# Antibody Fv variants against Cuticular protein 47Eg

The target was Cuticular protein 47Eg from Drosophila melanogaster.

Target sequence: NEDANVLRAEQQVNVDGFAYAVELDNSVNVQQKGDLNGEEWVVKGSQSWTSPENVPVSIQYIADANGYQVVSANPPLPTPPPIPEAIQRSLEYIAAHPPSQ

Starting Fv, numbered sequentially along each chain: VH: QVQLVQSGAEVKKPGSSVKVSCKASGGTDSEYATHWVRQAPGQGLEWMGEIIPALGYTDYNQRFKGRVTITADESTSTAYMELSSLRSEDTAVYYCARGPFLFIAPDGDIWGQGTLVTVSS VL: DIVMTQTPLSLSVTPGQPASISCRSSQSLYFIFLKDTLHWYLQKPGQSPQLLIYELSQRASGVPDRFSGSGSGTDFTLKISRVEAEDVGVYYCMQDLLLPPTFGQGTKLEIK

A model of the two together, with the target as the first chain:
């Protein structure tokens, strides 16, 4: 899957928010938006893909100063999911663009 | 099928606070966000904030952040919105709405009946 | 905040005739997977708002096919192909791409 091609990619960036989406041709879909909640960034998003067993998987999540939290998952997750790379990149963006104060 | 029932109308004096409840019935709502939206008389709709009770997560429209507090009690399936330091401009119908996660969009199309709060001197 | 501007603010329509309501956002709502972050609500007299069109063009459950939504970027349109008496109320567009979600100021539809 590391050879997947980007089918669609888009981002919008404003002073107090961003939206980001990527679709790969291997069924990976990532959508997220970030907003300032007071002085801290909050990232909300969804991620979906088809498992090697051909099962659709989806996860909705929040990432903030308290870390990464799964809001919902289908099918239900037996263990905490790893932090998606897209969230890691969003955390790097937030660190480079601290809330204006 | 989930229904949202809100607390009754209230009349308040300027400077006081109000707490409106929103109780869900008729279903399981383990993975949901509750949103609060208000509508001043003859005016449009204004989003106030949200809570995801399972995570203890809240987010507020910065226009209200200093005055609004949103909480939830999962054991009673009830969300609460408290608005403090009331002004006459806060006279409005306050609605709760529920749905999964991200926004008010299609998953938030379960609305309470609205609660009129009148602030008068 | 993203400002949503509706036109017209008031609309008087003869039954059976078409109606069209425009909504313009102060910045682009186009986003490949979230391009459908524009929604329409109807608030009938004395009622709570109800979802009419979600994700730009999808009709909510129970909404007649005479309602349709379209648009892209900053310009969006709700169309009613044949207005009926039950369609009276105030129509709102709403964006939920960025916080805070914001509504247009509303378009009141009346039957003349």
């Amino acid at each position: 899957n590391e050879d997947a091609n980007v089918l669609r990619a888009e981002q919008q960036v404003n002073v107090d928010g961003f939206a980001y989406a990527v679709e790969l041709d291997n069924s990976v879909n990532v959508q997220q938006k970030g907003d300032l909640n007071g002085e801290e960034w909050v990232v909300k998003g969804s991620q979906s893909w088809t498992s090697p067993e051909n099962v659709p998987v989806s996860i909705q999540y929040i990432a903030d100063a308290n870390g990464y939290q799964v809001v919902s998952a289908n099918p239900p997750l037996p263990t905490p999911p790893p932090i998606p790379e897209a969230i890691q990149r969003s955390l790097e963006y937030i660190a480079a663009h601290p809330p204006s104060q | 099928q989930v229904q949202l029932v809100q607390s009754g109308a209230e009349v308040k004096k300027p400077g006081s606070s109000v707490k409106v409840s929103c109780k869900a019935s008729g279903g399981t709502d383990s993975e949901y966000a509750t949103h609060w939206v208000r509508q001043a008389p003859g005016q449009g709709l204004e989003w106030m904030g949200e809570i995801i009770p399972a995570l203890g997560y809240t987010d507020y429209n910065q226009r209200f952040k200093g005055r609004v507090t949103i909480t939830a009690d999962e054991s009673t399936s009830t969300a609460y919105m408290e608005l403090s330091s009331l002004r006459s401009e806060d006279t409005a119908v306050y609605y709760c709405a529920r749905g999964p996660f991200l926004f008010i969009a299609p998953d938030g199309d379960i609305w309470g009946q609205g609660t009129l709060v009148t602030v008068s001197s | 905040d993203i400002v949503m501007t509706q036109t017209p603010l008031s609309l008087s329509v003869t039954p059976g005739q078409p109606a069209s309501i425009s909504c313009r956002s102060s910045q682009s709502l186009y986003f490949i997977f979230l391009k459908d972050t524009l929604h329409w609500y109807l608030q009938k007299p004395g009622q709570s708002p109800q979802l009419l069109i979600y994700e730009l063009s999808q009709r909510a459950s129970g909404v007649p096919d005479r309602f349709s939504g379209s648009g892209s970027g900053t310009d969006f349109t709700l169309k009613i192909s044949r207005v009926e008496a039950e369609d009276v109320g105030v129509y709102y567009c709403m964006q939920d791409l960025l916080l805070p979600p914001t509504f247009g100021q509303g378009t009141k539809l009346e039957i003349k």

All structures and binding effects here were computed, and confirming them would take experiments.

## 1. VH L55N + VL F33H

VH L55N + VL F33H was predicted to leave the Fv about as potent a binder as the starting design, which remained the baseline. VH Leu55 had rested on target Gln69 and Val71, and VL Phe33 on target Arg8, Ala21 to Glu23, and Gln31. The variant could not be placed reliably, so its tolerance of more polar side chains went unexplained.

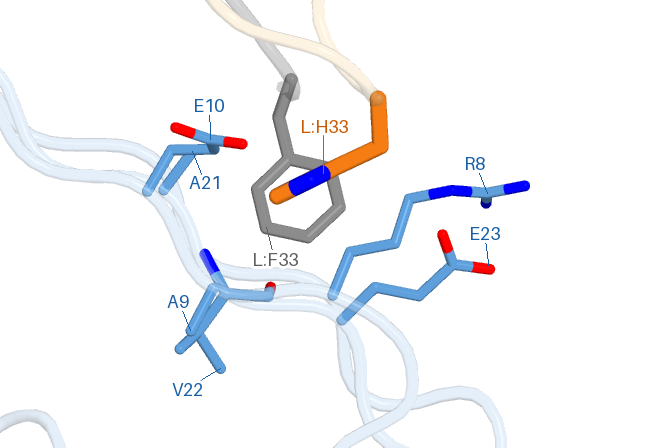
VL F33H near target Arg8 and Ala21, with the old binder overlaid on the new pose (old side chain gray, new orange, target residues blue). Here and below, any dashes link polar atoms that lie close in one sampled model; the text counts only contacts that most of the models share.

## 2. VH D59N + VL F31L

With VH D59N + VL F31L, predicted binding held, and the baseline stayed. Neutral VH Asn59 hydrogen-bonded to target Asn37, giving up the aspartate's salt bridge to target Lys44. VL Phe31 had covered target Glu10, Gln11 and Ala19 to Ala21, whereas leucine only grazed Glu10. New packing by VH Ile52 and VL Tyr30 may have compensated.

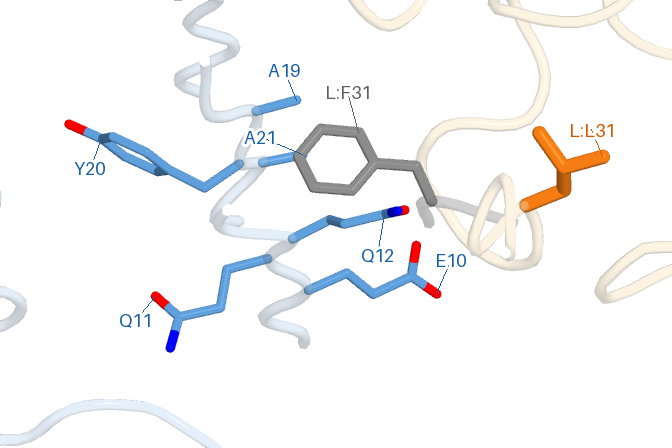
VL F31L beside target Glu10 to Gln12 and Ala19 to Ala21.

## 3. VH F101M + VH L102Y

VH F101M + VH L102Y seemed unfavorable to modelled binding and was dropped. VH Phe101 had lain against target Lys44, Gln60 to Ile62, and Val71, with VH Leu102 also meeting that lysine. Losing the ring or enlarging its neighbor could have spoiled the fit, but there was no dependable pose to show either.

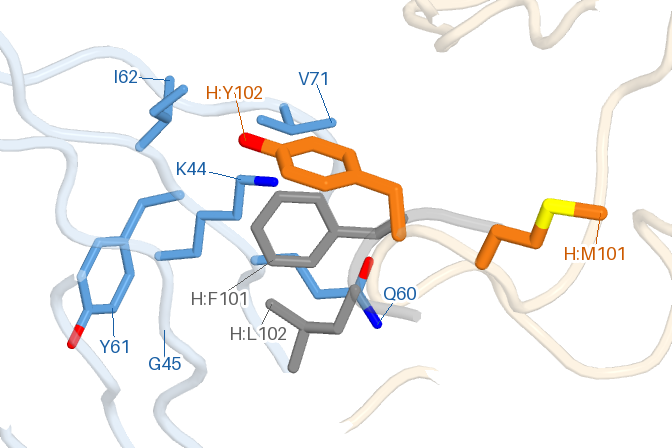
VH F101M + VH L102Y near target Lys44, Ile62 and Val71.

## 4. VH F101P + VL F33N

The computed effect of VH F101P + VL F33N was neutral, leaving the baseline unchanged. VH Pro101 kept only a faint contact with target Val71, and VL Asn33 replaced broad aromatic packing with a hydrogen bond to target Arg8. VH Tyr60 and Gln62 newly reached target Asn37, possibly offsetting the losses.

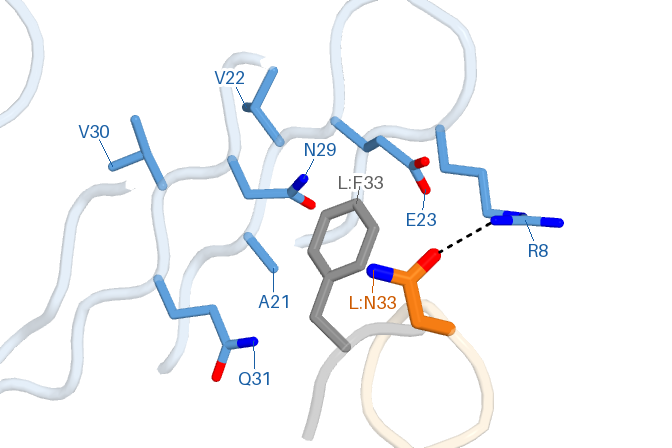
VL F33N with target Arg8, Ala21 to Glu23, and Gln31.

## 5. VL L98Y + VL L99R

VL L98Y + VL L99R left expected binding potency about equal to the baseline's and was not kept. VL Leu98 had contacted target Phe18, while VL Leu99 held target Asp35 through packing and a backbone hydrogen bond. The new pose was too uncertain to show whether arginine paired with that aspartate.

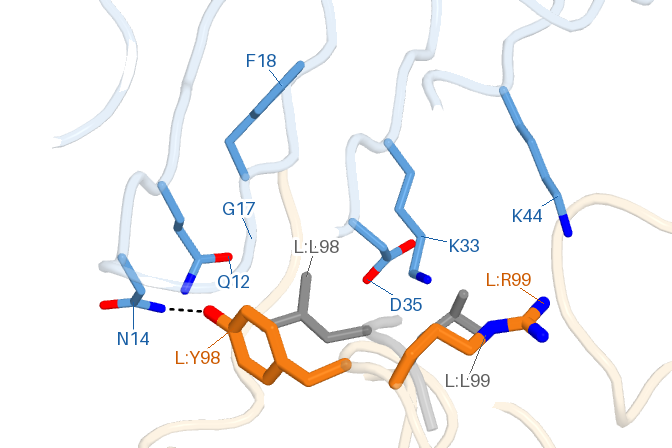
VL L98Y + VL L99R near target Phe18, Lys33 and Asp35.

## 6. VL I32R + VL D96Y

Modelled binding with VL I32R + VL D96Y held level, so the baseline stood. VL Ile32 had sat against target Arg8 and Glu10, its backbone hydrogen-bonded to the latter, and VL Asp96 had brushed target Lys33. Neither replacement could be positioned with confidence.

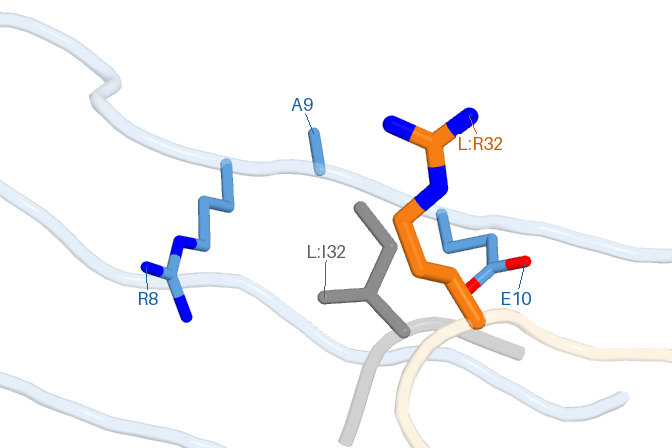
VL I32R beside target Arg8, Ala9 and Glu10.

## 7. VH L55V + VL L98H

VH L55V + VL L98H appeared highly favorable to predicted binding, and this variant became the baseline. The shorter VH Val55 preserved leucine's contacts with target Gln69 and Val71. VL His98 left target Phe18 for light contact with target Asn14, Lys33 and Asp35, polar surroundings that could suit histidine. However, VH Asp59 lost its salt bridge, and the contacts did not explain so large a gain.

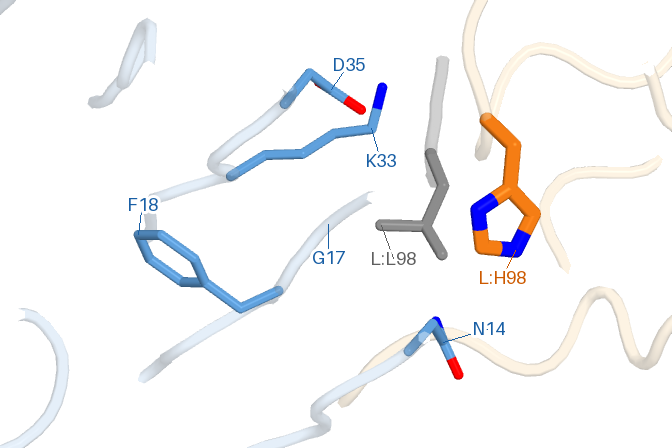
VL L98H among target Asn14, Phe18, Lys33 and Asp35.

## 8. VH A54T + VL Y30T + VL F31L

The predicted effect of VH A54T + VL Y30T + VL F31L was an improvement, and all three mutations entered the baseline. VH position 54 made no lasting target contact before or after. VL Thr30 merely skimmed target Glu10 and lost the tyrosine's backbone hydrogen bond to target Gln12, which VL Ser28 now supplied. VL Leu31 reached target Glu10 and Ala19, where the baseline's phenylalanine had met only Ala19. Smaller side chains may have let CDR-L1 settle differently, though no mutation was tested alone.

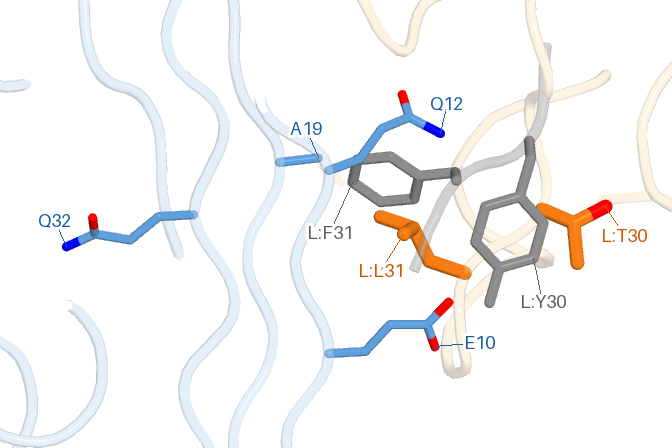
VL Y30T + VL F31L near target Glu10, Gln12 and Ala19.

## 9. VH I52V + VL F33S

VH I52V + VL F33S was predicted to leave binding potency unchanged and was not adopted. VH Val52, like isoleucine, made only marginal contact. VL Ser33 exchanged the ring's contact with target Ala21 for packing against target Arg8 and Glu10, with hydrogen bonds to the glutamate. Hydrogen bonds lost at target Gln12 and Asn14 may have cancelled that gain.

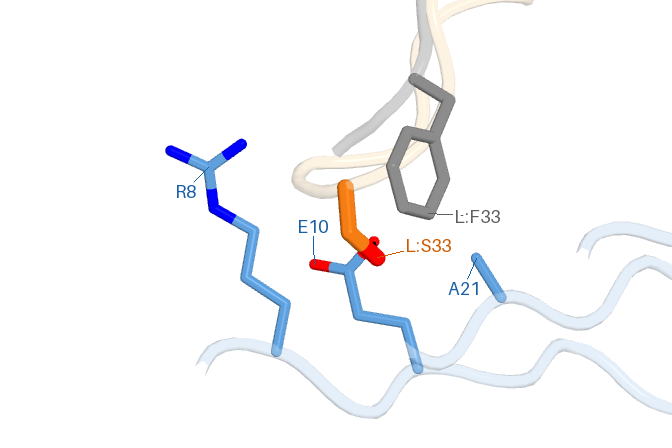
VL F33S with target Arg8, Glu10 and Ala21, the old binder overlaid on the new pose.

## 10. VH L102N + VL H98F

With VH L102N + VL H98F, computed binding held, and the baseline was retained. VH Asn102 touched target Lys44 more lightly than leucine had. VL Phe98 lost histidine's hydrogen bond to target Asp35 but spread across target Gln12 and Gly17 to Ala19, perhaps trading polar bonding for packing.

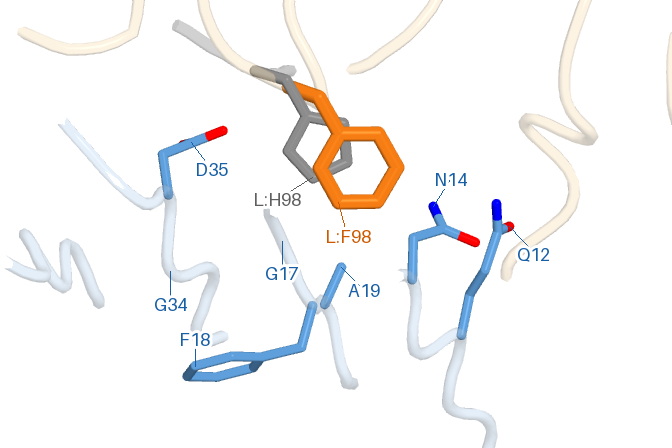
VL H98F beside target Gln12, Phe18, Ala19 and Asp35.

## 11. VH I52V + VH Y57H

VH I52V + VH Y57H seemed slightly favorable to modelled binding and was carried forward. In CDR-H2, VH Val52 turned a glancing contact with target Val71 into packing. VH His57 kept tyrosine's contacts with target Val42 and Ile62, left target Lys44, and hydrogen-bonded to target Asp64. VH Asp59 also regained its salt bridge to that lysine. These polar pairings plausibly contributed.

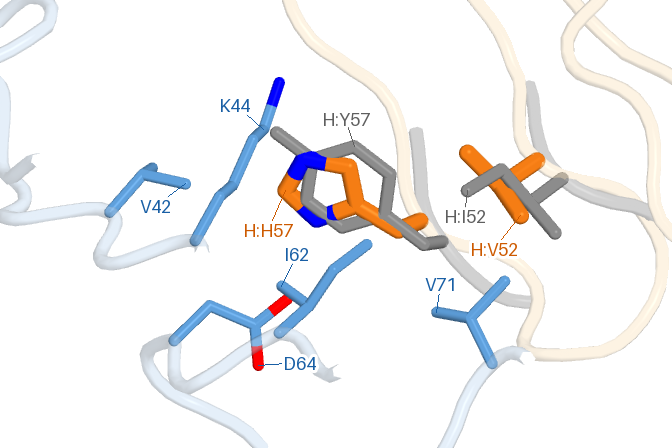
VH I52V + VH Y57H with target Val42, Lys44, Ile62, Asp64 and Val71.

## 12. VH H57Y + VL L99N

The effect of VH H57Y + VL L99N on predicted binding was probably a reduction, so the baseline stayed. With VH Tyr57 restored, the hydrogen bond to target Asp64 and the VH Asp59 salt bridge disappeared. VL Asn99 still held target Asp35 but lost leucine's contact with target Asn37. This fitted a preference for VH His57 without isolating it.

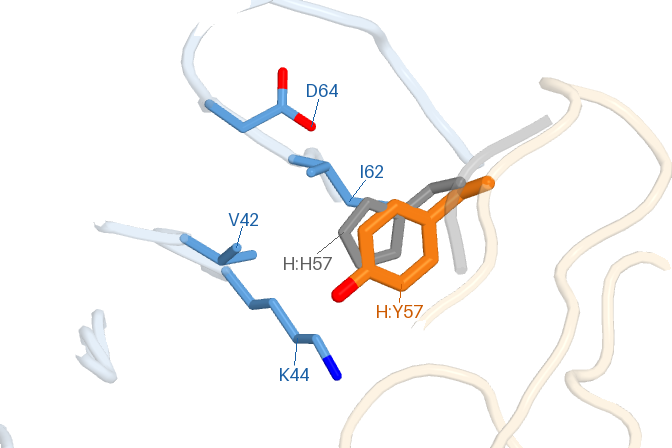
VH H57Y among target Val42, Lys44, Ile62 and Asp64.

## 13. VH E50Y + VL F33D + VL D36R

VH E50Y + VL F33D + VL D36R was predicted to render the Fv a far less potent binder and was discarded. VH Tyr50 offered target Lys44 a hydrogen bond in place of glutamate's salt bridge. VL Asp33 paired with target Arg8 but lost the ring's packing there and at target Ala9 and Ala21. VL Arg36 hydrogen-bonded to target Gln31, whereas aspartate had made no stable contact. The new bonds may not have repaid the lost charge pair and packing.

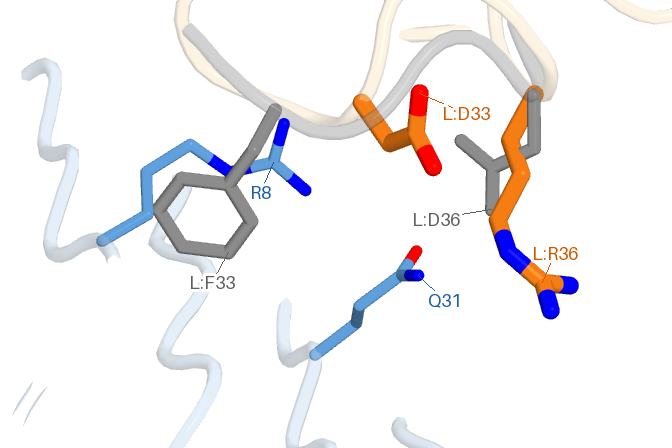
VL F33D + VL D36R with target Arg8 and Gln31, the old binder overlaid on the new pose.

## 14. VH V52F + VL F33S

Expected binding with VH V52F + VL F33S held, and neither mutation was kept. The larger VH Phe52 met target Lys44 and Ile62 instead of Val71. VL Ser33 left target Arg8 and Ala9, stayed against Ala21 and formed a backbone hydrogen bond to target Glu10, apparently an even exchange overall.

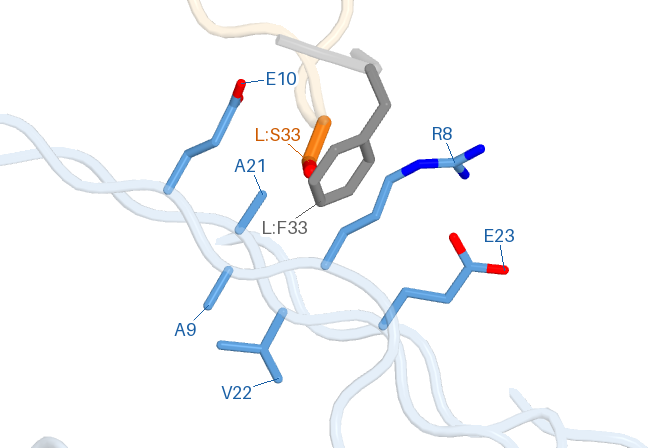
VL F33S beside target Arg8 to Glu10 and Ala21 to Glu23.

## The resulting design

Variant 11 was the best overall, with far better predicted binding than the starting Fv and a moderately confident interface. It carried VH I52V + A54T + L55V + Y57H and VL Y30T + F31L + L98H.

Final Fv: VH: QVQLVQSGAEVKKPGSSVKVSCKASGGTDSEYATHWVRQAPGQGLEWMGEIVPTVGHTDYNQRFKGRVTITADESTSTAYMELSSLRSEDTAVYYCARGPFLFIAPDGDIWGQGTLVTVSS VL: DIVMTQTPLSLSVTPGQPASISCRSSQSLTLIFLKDTLHWYLQKPGQSPQLLIYELSQRASGVPDRFSGSGSGTDFTLKISRVEAEDVGVYYCMQDLHLPPTFGQGTKLEIK

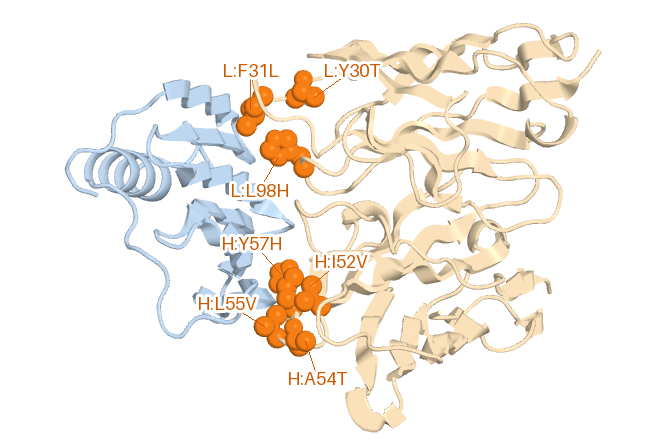
The final complex, with the target pale blue, the binder pale orange and side chains that differ from the start as orange spheres.

## What this target wanted from a binder

The predictions favored a design with acidic residues at VH 50 and 59 paired with target Lys44, although asparagine at VH 59 was tolerated. Compact valines at VH 52 and 55 met target Val71 and Gln69, while histidine at VH 57 combined packing with a hydrogen bond to target Asp64. VH Phe101 covered the surface around target Ile62, but its ring was not indispensable.

In VL, the favored design had modestly sized Thr30 and Leu31 near target Glu10, and held target Asp35 through VL His98 and the VL Leu99 backbone. Phenylalanine also served at VL 98, and VL 33 accepted histidine, asparagine or serine.

The predictions argued against VH F101M + VH L102Y, probably against VH H57Y + VL L99N, and most strongly against removing the VH Glu50 charge while altering charges at VL 33 and 36. Because mutations always came together, these preferences applied to combinations more firmly than to any single residue.